Mutating an antibody Fv against a Streptomyces ANTAR domain-containing protein

The surface covered by the starting antibody consisted of two helical stretches and their adjoining loops, mixing charged side chains with hydrophobic patches. The target was an ANTAR domain-containing protein from Streptomyces.

Target sequence: MAAAPELEVVQVLADAAALGLQNRRAYTRCRTLSGQLQEALSSRVRIEQAKGMLAERWGVRADQAFVALRQYARRRRLALDRAAGMVIEGAAADAELRREIDEGPEGPAWSPGHQGV

Starting Fv: VH: DVQLQESGPSLVKPSQTLSLTCSVTGDSIARRLNSWIRKFPGNRLEYMGYVDYMGDTNYNPSLKSRISITRDTSKNQYYLDLNSVTTEDTATYYCANRGGVYWGQGTLVTVSA VL: DIVLTQSPATLSVTPGNSVSLSCRASQSVNPILHWYQQKSHESPRLLIKYTTERNSGIPSRFSGSGSGTDFTLSINSVETEDFGMYFCQQRQLNPYTFGGGTKLEIK

Co-folded model of the target and the binder:
């Protein structure tokens, strides 16, 4: 049986290692969360800017412009912030954006929203 | 094929509410921008407004205090209510959707005492 | 409101000849400018959407062009069924507006 002093040293080292791992995991989780928050903020800024640009361009409310933007993104299977970036950069054609709200989706099997039940 | 058909009274008295129904077959209004347009004597067209596939409305500002466009997706119908009509509201009323791809036949509504 | 001014108000043409109808906007509506045909006792028929795109089923003799504030509907080799009213519509800004129309009639 290890002498009591040697067992105590091993226990202290194990406790210190456990605390070190907990600190590392907490730091890593904090860094990950901070990066995710930063990306979410940047994404929201782009979306709000695109909504504002379309609302000004068309003289409509921002929520109507958002409908156009969201439908455009959905049809092209793009992330919403990616579609917003395309609007900001002038890469999204106005006809395509307006078609998404003017004509709606193809065919009766398509149902992009159920909020009007 | 998609068909739209307007229905409602052909004569309405001043100060009353004009109420019209658009019945749609061959497509679901739940996925469409559904609008009302009217044509006055003398061939002047006026866009009145729409209800979109999210249930949001957009009205011509000149009518905003008097107009209501609603829908019932279970009946595949949408509606126009125009309050406090005058003889100046005499027109042929059309329903249309898909940005003007499909139109109803139109219904003449006369506002007269 | 965006005012659309169509000219001429009436256009007389012999079948087989080509014509151009003008629509001028009080401010830019590019490319959200559409063209409709309406014959007597009929509903409007969408001919051209987004300045240049023919609607499904529209004959190729119809074409649209223009940008900014000046737009043209062209009808190559007018046929007898083409006579009637023609309207432009903008959907750039609310309220959406129509032009006053051009009547195309037989010469």
């Amino acid at each position: 049986m290890a002498a009591a002093p040697e067992l105590e040293v091993v226990q202290v080292l194990a406790d210190a290692a456990a605390l070190g791992l907990q600190n590392r995991r907490a730091y890593t989780r904090c860094r990950t969360l901070s990066g995710q928050l930063q990306e979410a903020l940047s994404s929201r800024v782009r979306i709000e800017q695109a909504k504002g640009m379309l609302a000004e361009r068309w003289g409509v409310r921002a929520d109507q412009a958002f409908v156009a933007l969201r439908q455009y993104a959905r049809r092209r299977r793009l992330a919403l912030d990616r579609a917003a970036g395309m609007v900001i950069e002038g890469a999204a054609a106005d006809a395509e954006l307006r078609r998404e709200i003017d004509e709606g989706p193809e065919g009766p099997a398509w149902s992009p929203g159920h909020q009007g039940v | 094929d998609v068909q739209l058909q307007e229905s409602g009274p052909s004569l309405v008295k001043p100060s009353q509410t004009l109420s019209l129904t658009c019945s749609v077959t061959g497509d679901s209004i739940a996925r469409r921008l559904n609008s009302w347009i009217r044509k006055f004597p003398g061939n002047r067209l006026e866009y009145m407004g729409y209800v979109d596939y999210m249930g949001d409305t957009n009205y011509n500002p000149s009518l905003k205090s008097r107009i209501s466009i609603t829908r019932d997706t279970s009946k595949n119908q949408y509606y126009l209510d125009l309050n406090s009509v005058t003889t100046e509201d005499t027109a042929t009323y059309y329903c249309a959707n898909r940005g003007g791809v499909y139109w109803g036949q139109g219904t003449l509504v006369t506002v007269s005492a | 409101d965006i005012v659309l001014t169509q000219s001429p108000a009436t256009l007389s043409v012999t079948p087989g000849n080509s014509v151009s109808l003008s629509c001028r906007a009080s401010q830019s509506v590019n490319p959200i400018l559409h063209w409709y045909q309406q014959k007597s006792h009929e509903s409007p028929r969408l001919l051209i959407k987004y300045t240049t795109e023919r609607n499904s089923g529209i004959p190729s003799r119809f074409s649209g062009s223009g940008s900014g504030t000046d737009f043209t509907l062209s009808i190559n080799s007018v046929e007898t069924e083409d006579f009637g009213m023609y309207f432009c519509q903008q959907r750039q800004l609310n309220p959406y507006t129509f032009g006053g129309g051009t009547k195309l009639e037989i010469k």

All structures and binding effects here were computed, not measured. Numbering runs sequentially along each chain, not by an antibody convention. Each mutant was built on and compared with the best design so far, called the reference, which stayed in place unless stated otherwise.

Mutant 1. Light-chain P31V+I32T was predicted to be unfavorable for binding. Pro31 had rested against target Asp94 and Ile32 against target Arg98, and the mutant could not be placed reliably. Losing proline's rigidity or isoleucine's nonpolar bulk might have been responsible.

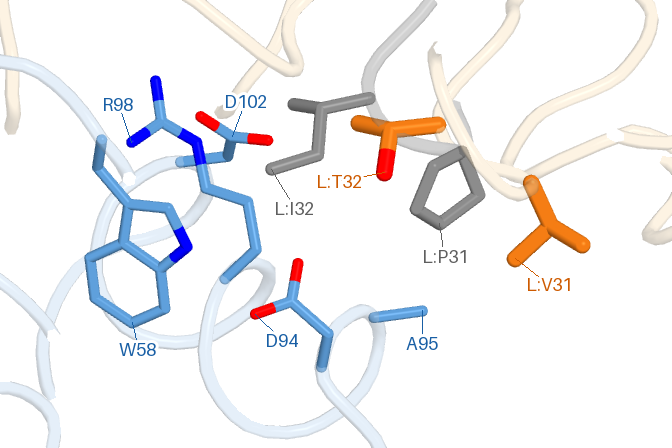
Light-chain P31V+I32T near target Asp94 and Arg98, with old side chains gray, new ones orange and target residues blue. Dashes in these pictures mark polar contacts in a single prediction; only those that persist from model to model count as bonds in the text.

Mutant 2. The heavy-chain R32K plus light-chain Y50Q variant was predicted to bind more weakly than the reference. Arg32 had hydrogen-bonded to the target backbone at Glu103 and Pro105, while Tyr50 had lain against target Ala95 and Arg99 and hydrogen-bonded to Asp102. No dependable pose emerged, but lysine offers fewer hydrogen-bond donors than arginine, and glutamine lacks a flat ring.

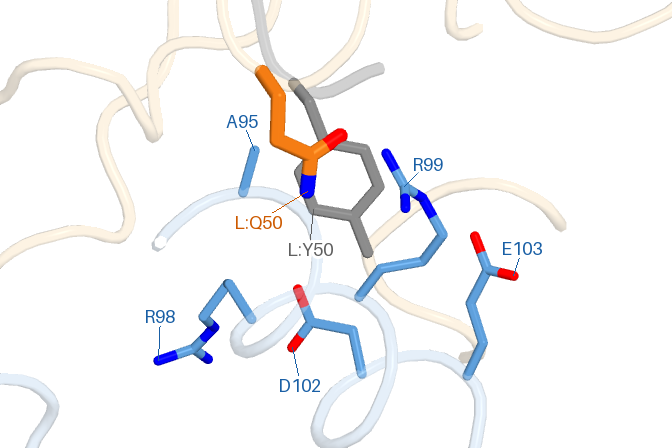
Light-chain Y50Q beside target Ala95, Arg99 and Asp102.

Mutant 3. With heavy-chain R31Y+L33M and light-chain Y50I, modelled association seemed to deteriorate sharply. Arg31 had touched target Pro105, Leu33 had touched target Ile101, and the Tyr50 ring was again removed. The binding geometry became uncertain, and no single mutation could be blamed.

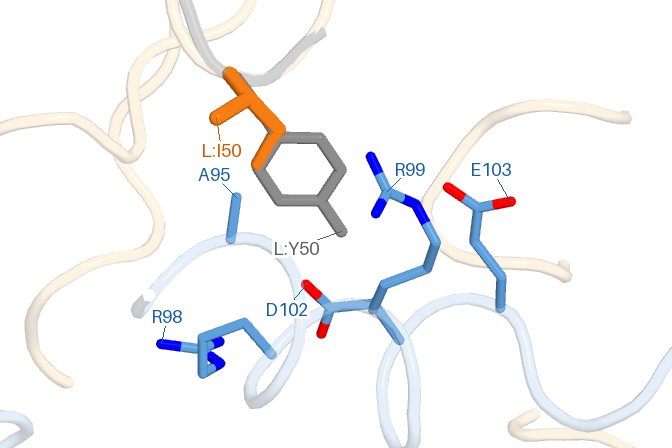
Light-chain Y50I, laid onto the earlier design's pose, near target Ala95, Arg99 and Asp102.

Mutant 4. Predicted affinity for heavy-chain Y53H stayed about the same. Tyrosine in CDR-H2 had covered target Val67 and Ile101, whereas the smaller histidine only grazed Val67. That packing apparently contributed little.

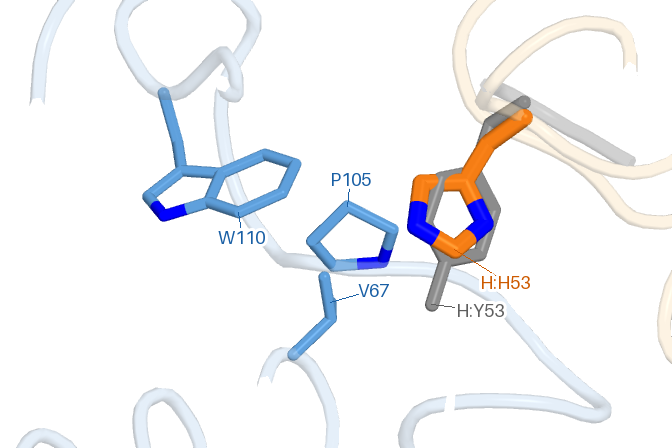
Heavy-chain Y53H near target Val67 and Pro105, with the old binder laid onto the new pose.

Mutant 5. Light-chain E53R+L93I pushed predicted binding downward. Glu53 had formed a salt bridge with target Arg99, and Leu93 had leaned on target Trp58. Facing one arginine with another was a plausible cause, though the paired mutations and an unreliable pose left this unproven.

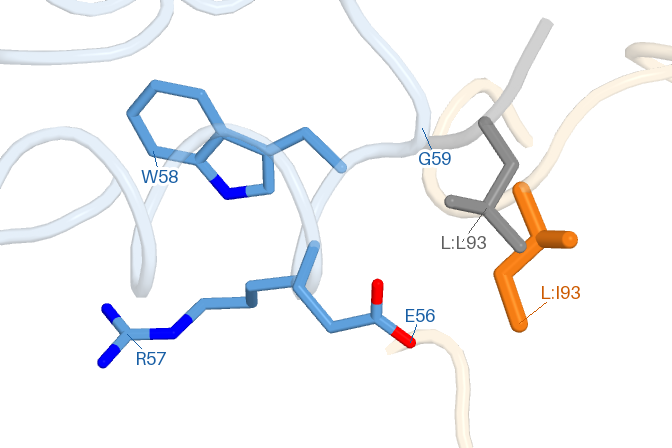
Light-chain L93I beside target Arg57, Trp58 and Gly59.

Mutant 6. After light-chain I32E+R91K+L93D, computed affinity was much lower. Arg91 in CDR-L3 had made a salt bridge with target Asp102 and a backbone hydrogen bond to target Arg98. Ile32 and Leu93, which had packed against target Arg98 and Trp58, both became acids. No convincing complex was found, perhaps because burying charges in place of nonpolar groups is costly.

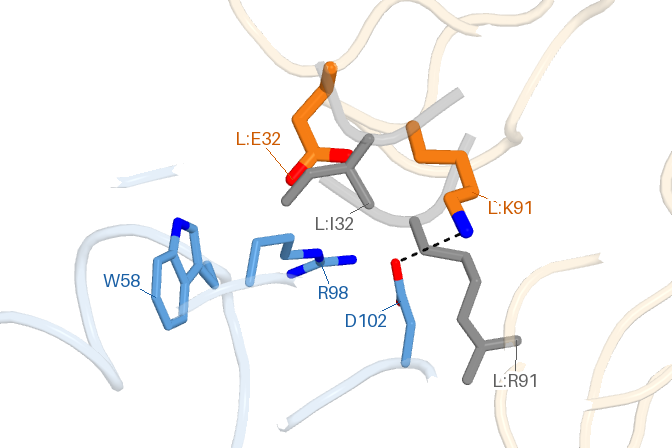
Light-chain I32E+R91K near target Trp58, Arg98 and Asp102.

Mutant 7. Light-chain L93K had essentially no predicted effect. Lysine kept leucine's contact with target Trp58, presumably through its hydrocarbon stem, and also reached Gly59. Light-chain Tyr96 gained packing against target Arg98, while light-chain Gln92 lost its hydrogen bond to the backbone of target Arg57.

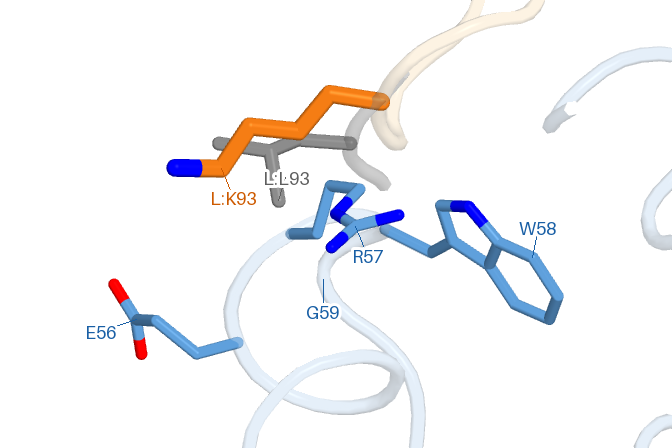
Light-chain L93K beside target Trp58 and Gly59.

Mutant 8. The heavy-chain D56N variant was predicted to bind far more tightly than the reference, and replaced it. Asp56 in CDR-H2 had sat close to target Asp63, pairing like charges. Asparagine, similar in shape but neutral, packed against target Arg61. Heavy-chain Met54 also reached target Gln64, and light-chain Ile32 reached target Trp58. Relief of repulsion was the likely explanation, although heavy-chain Asp52 now approached Asp63.

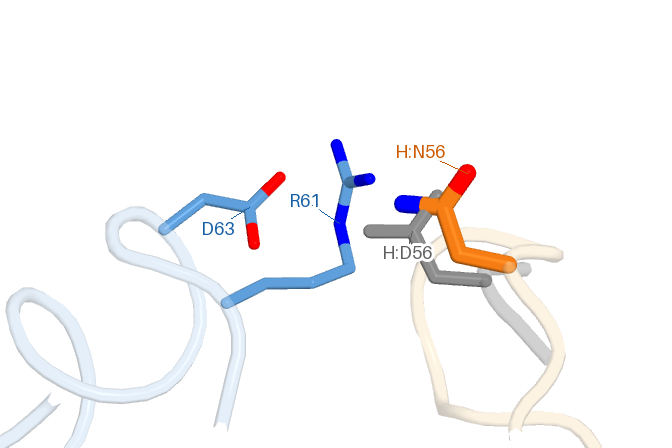
Heavy-chain D56N near target Arg61 and Asp63, with the old binder laid onto the new pose.

Mutant 9. With heavy-chain R31W, modelled association seemed to hold. In the new reference, Arg31 had hydrogen-bonded to the target backbone at Glu106 and Gly107 and touched Pro108. Tryptophan instead lay against target Pro105, and light-chain Tyr50 lost its bond to target Asp102. The new packing may have offset the lost hydrogen bonds.

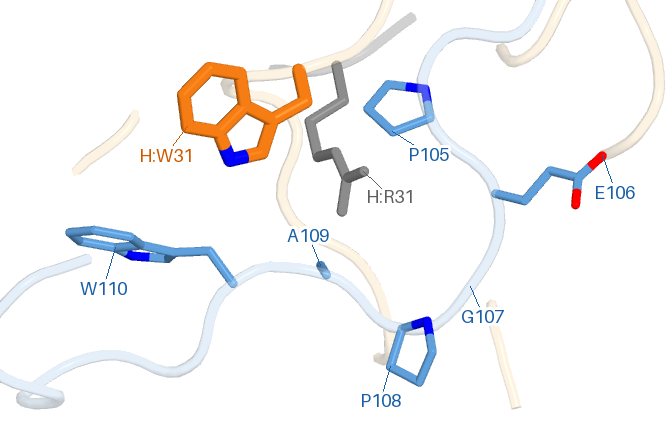
Heavy-chain R31W along the target loop from Pro105 to Trp110.

Mutant 10. Predicted affinity for heavy-chain R31W with light-chain Y50F+Q92E was roughly unchanged. Trp31 traded arginine's backbone bonds for packing on target Pro105, Trp110, Ser111 and Pro112. Phe50 kept the ring contacts but could not hydrogen-bond to target Asp102. Glu92 exchanged a bond to the backbone of target Arg57 for a salt bridge with that residue and a hydrogen bond to Trp58. Heavy-chain Met54 and light-chain Leu93 lost packing, so gains and losses possibly cancelled.

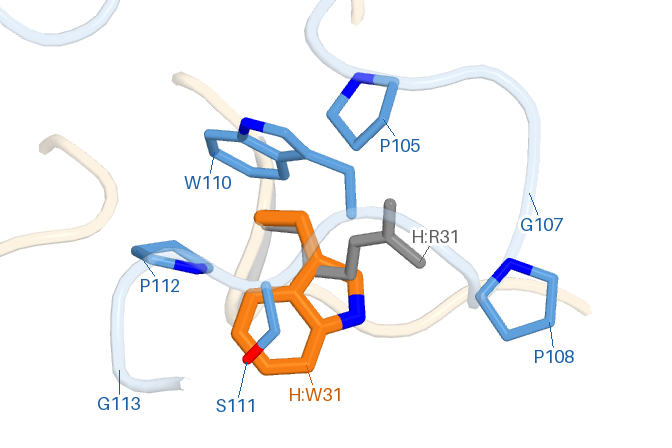
Heavy-chain R31W near target Pro105, Trp110, Ser111 and Pro112.

Mutant 11. Heavy-chain R31W with light-chain P31E moved predicted binding downward. Trp31 shifted to target Trp110, packing there and bonding to its backbone. Pro31 had touched target Asp94 and Ala95, but glutamate kept only Ala95, and light-chain Ile32 slipped off target Trp58. Since R31W alone had been neutral, the acid placed near Asp94 was the likelier cause.

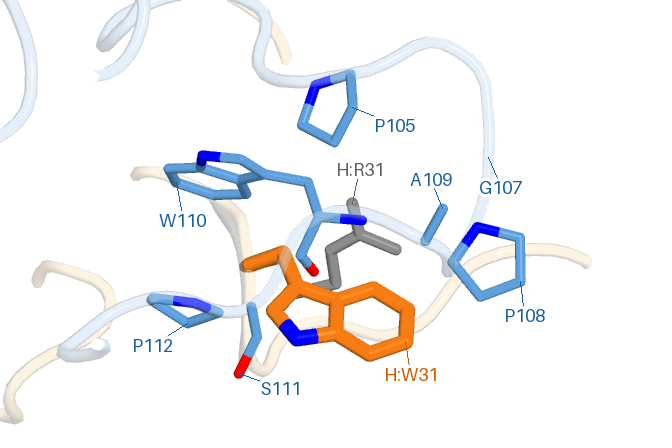
Heavy-chain R31W near target Pro108 and Trp110.

Mutant 12. After light-chain I32Y, computed affinity was about the same. Tyrosine preserved isoleucine's packing against target Trp58 and Arg98 and added a hydrogen bond to Trp58. The site evidently had room for a ring, but the extra bond brought no clear gain.

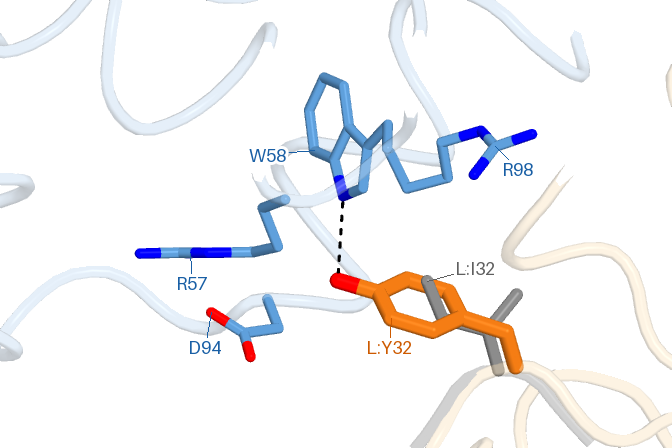
Light-chain I32Y beside target Trp58 and Arg98.

Mutant 13. Heavy-chain L33K with light-chain Y50F was predicted to be strongly unfavorable. Leu33 had nestled against target Ile101 and Asp102, and Tyr50 had hydrogen-bonded to Asp102. The mutant had no trustworthy pose. Because Y50F had been tolerated in mutant 10, suspicion fell on a charged lysine entering leucine's site.

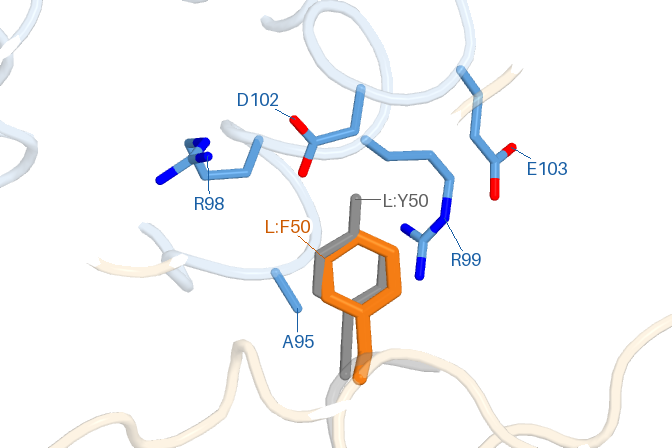
Light-chain Y50F near target Ala95, Arg98, Arg99 and Asp102.

Mutant 14. The variant with heavy-chain S28Y+R98Y and light-chain Q92E was predicted to bind more tightly, and became the reference. Ser28 in CDR-H1 had made no stable contact, whereas tyrosine packed against Trp110, His114, Gln115 and Gly116 in the target's C-terminal tail and bonded to the backbone of Ser111. Heavy-chain Arg98 had only brushed target Asp102 and Glu103, but its replacement packed on Glu103. Glu92 again engaged target Arg57 and Trp58. The enlarged interface probably helped, though no mutation could be credited alone.

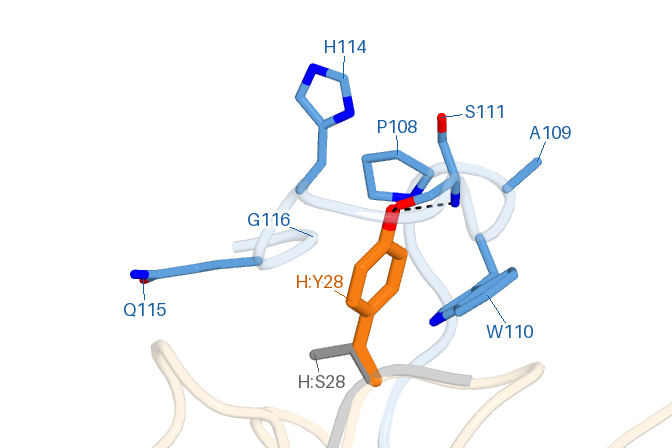
Heavy-chain S28Y near target Trp110, Ser111 and His114, with the old binder laid onto the new pose.

Mutant 15. With heavy-chain R31W and light-chain Y50F, modelled association seemed to improve, and both were carried forward. Trp31 gave up arginine's bond to the backbone of target Pro108, lay along Pro105 through Pro108, and bonded to the backbone of Gly116. Heavy-chain Tyr28 gained contact with target Pro108. Phe50 retained its packing without the bond to target Asp102. Both mutations had appeared in the neutral mutant 10, suggesting that the benefit depended on the new tyrosines, perhaps because Tyr28 positioned the tail.

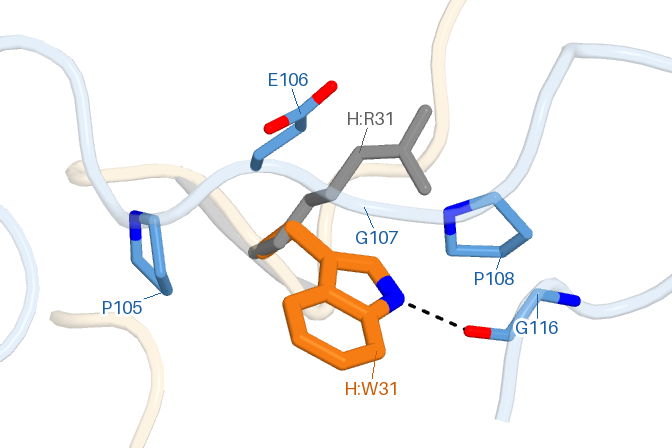
Heavy-chain R31W near target Pro105, Pro108 and Gly116.

Mutant 16. Predicted affinity for heavy-chain Y28F stayed about level. Phenylalanine kept tyrosine's packing against the target's tail but lost the bond to the Ser111 backbone, while heavy-chain Trp31 and Ser74 gained tail contacts. The hydroxyl therefore appeared dispensable.

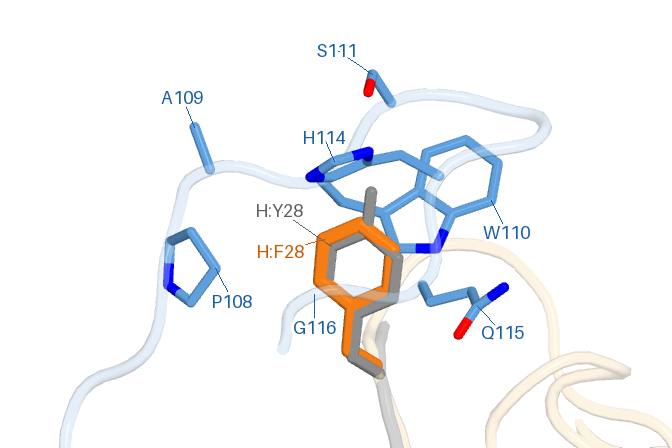
Heavy-chain Y28F near target Pro108, Trp110, Ser111 and His114.

The best design was mutant 15, carrying heavy-chain S28Y+R31W+D56N+R98Y and light-chain Y50F+Q92E. It had a confidently modelled interface and was predicted to bind far better than the starting Fv.

Final Fv: VH: DVQLQESGPSLVKPSQTLSLTCSVTGDYIAWRLNSWIRKFPGNRLEYMGYVDYMGNTNYNPSLKSRISITRDTSKNQYYLDLNSVTTEDTATYYCANYGGVYWGQGTLVTVSA VL: DIVLTQSPATLSVTPGNSVSLSCRASQSVNPILHWYQQKSHESPRLLIKFTTERNSGIPSRFSGSGSGTDFTLSINSVETEDFGMYFCQQRELNPYTFGGGTKLEIK

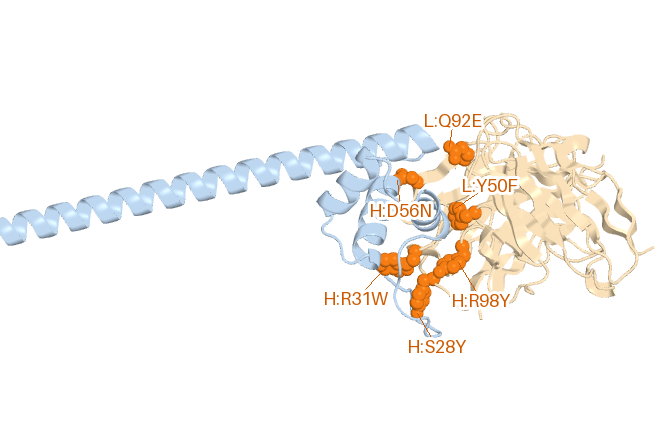
The final complex, with the target pale blue, the binder pale orange and the side chains that differ from the start as orange spheres.

The predictions most clearly favored neutral asparagine over aspartate at heavy-chain 56, near target Asp63. In combination, they also favored aromatic rings at heavy-chain 28 and 31 against the target's tail, tyrosine at heavy-chain 98 against Glu103, and glutamate at light-chain 92 facing Arg57. Along the target helix from Asp94 to Glu103, they supported keeping a ring at light-chain 50, light-chain Glu53 opposite Arg99, light-chain Arg91 near Arg98, and heavy-chain Arg32 and Leu33. Light-chain 32 accepted isoleucine or tyrosine, light-chain 93 leucine or lysine, and heavy-chain 53 tyrosine or histidine. The changes to avoid, judged mostly from combined mutations, were acids at light-chain 31, 32 or 93, positive charges at light-chain 53 or heavy-chain 33, and loss of the ring at light-chain 50.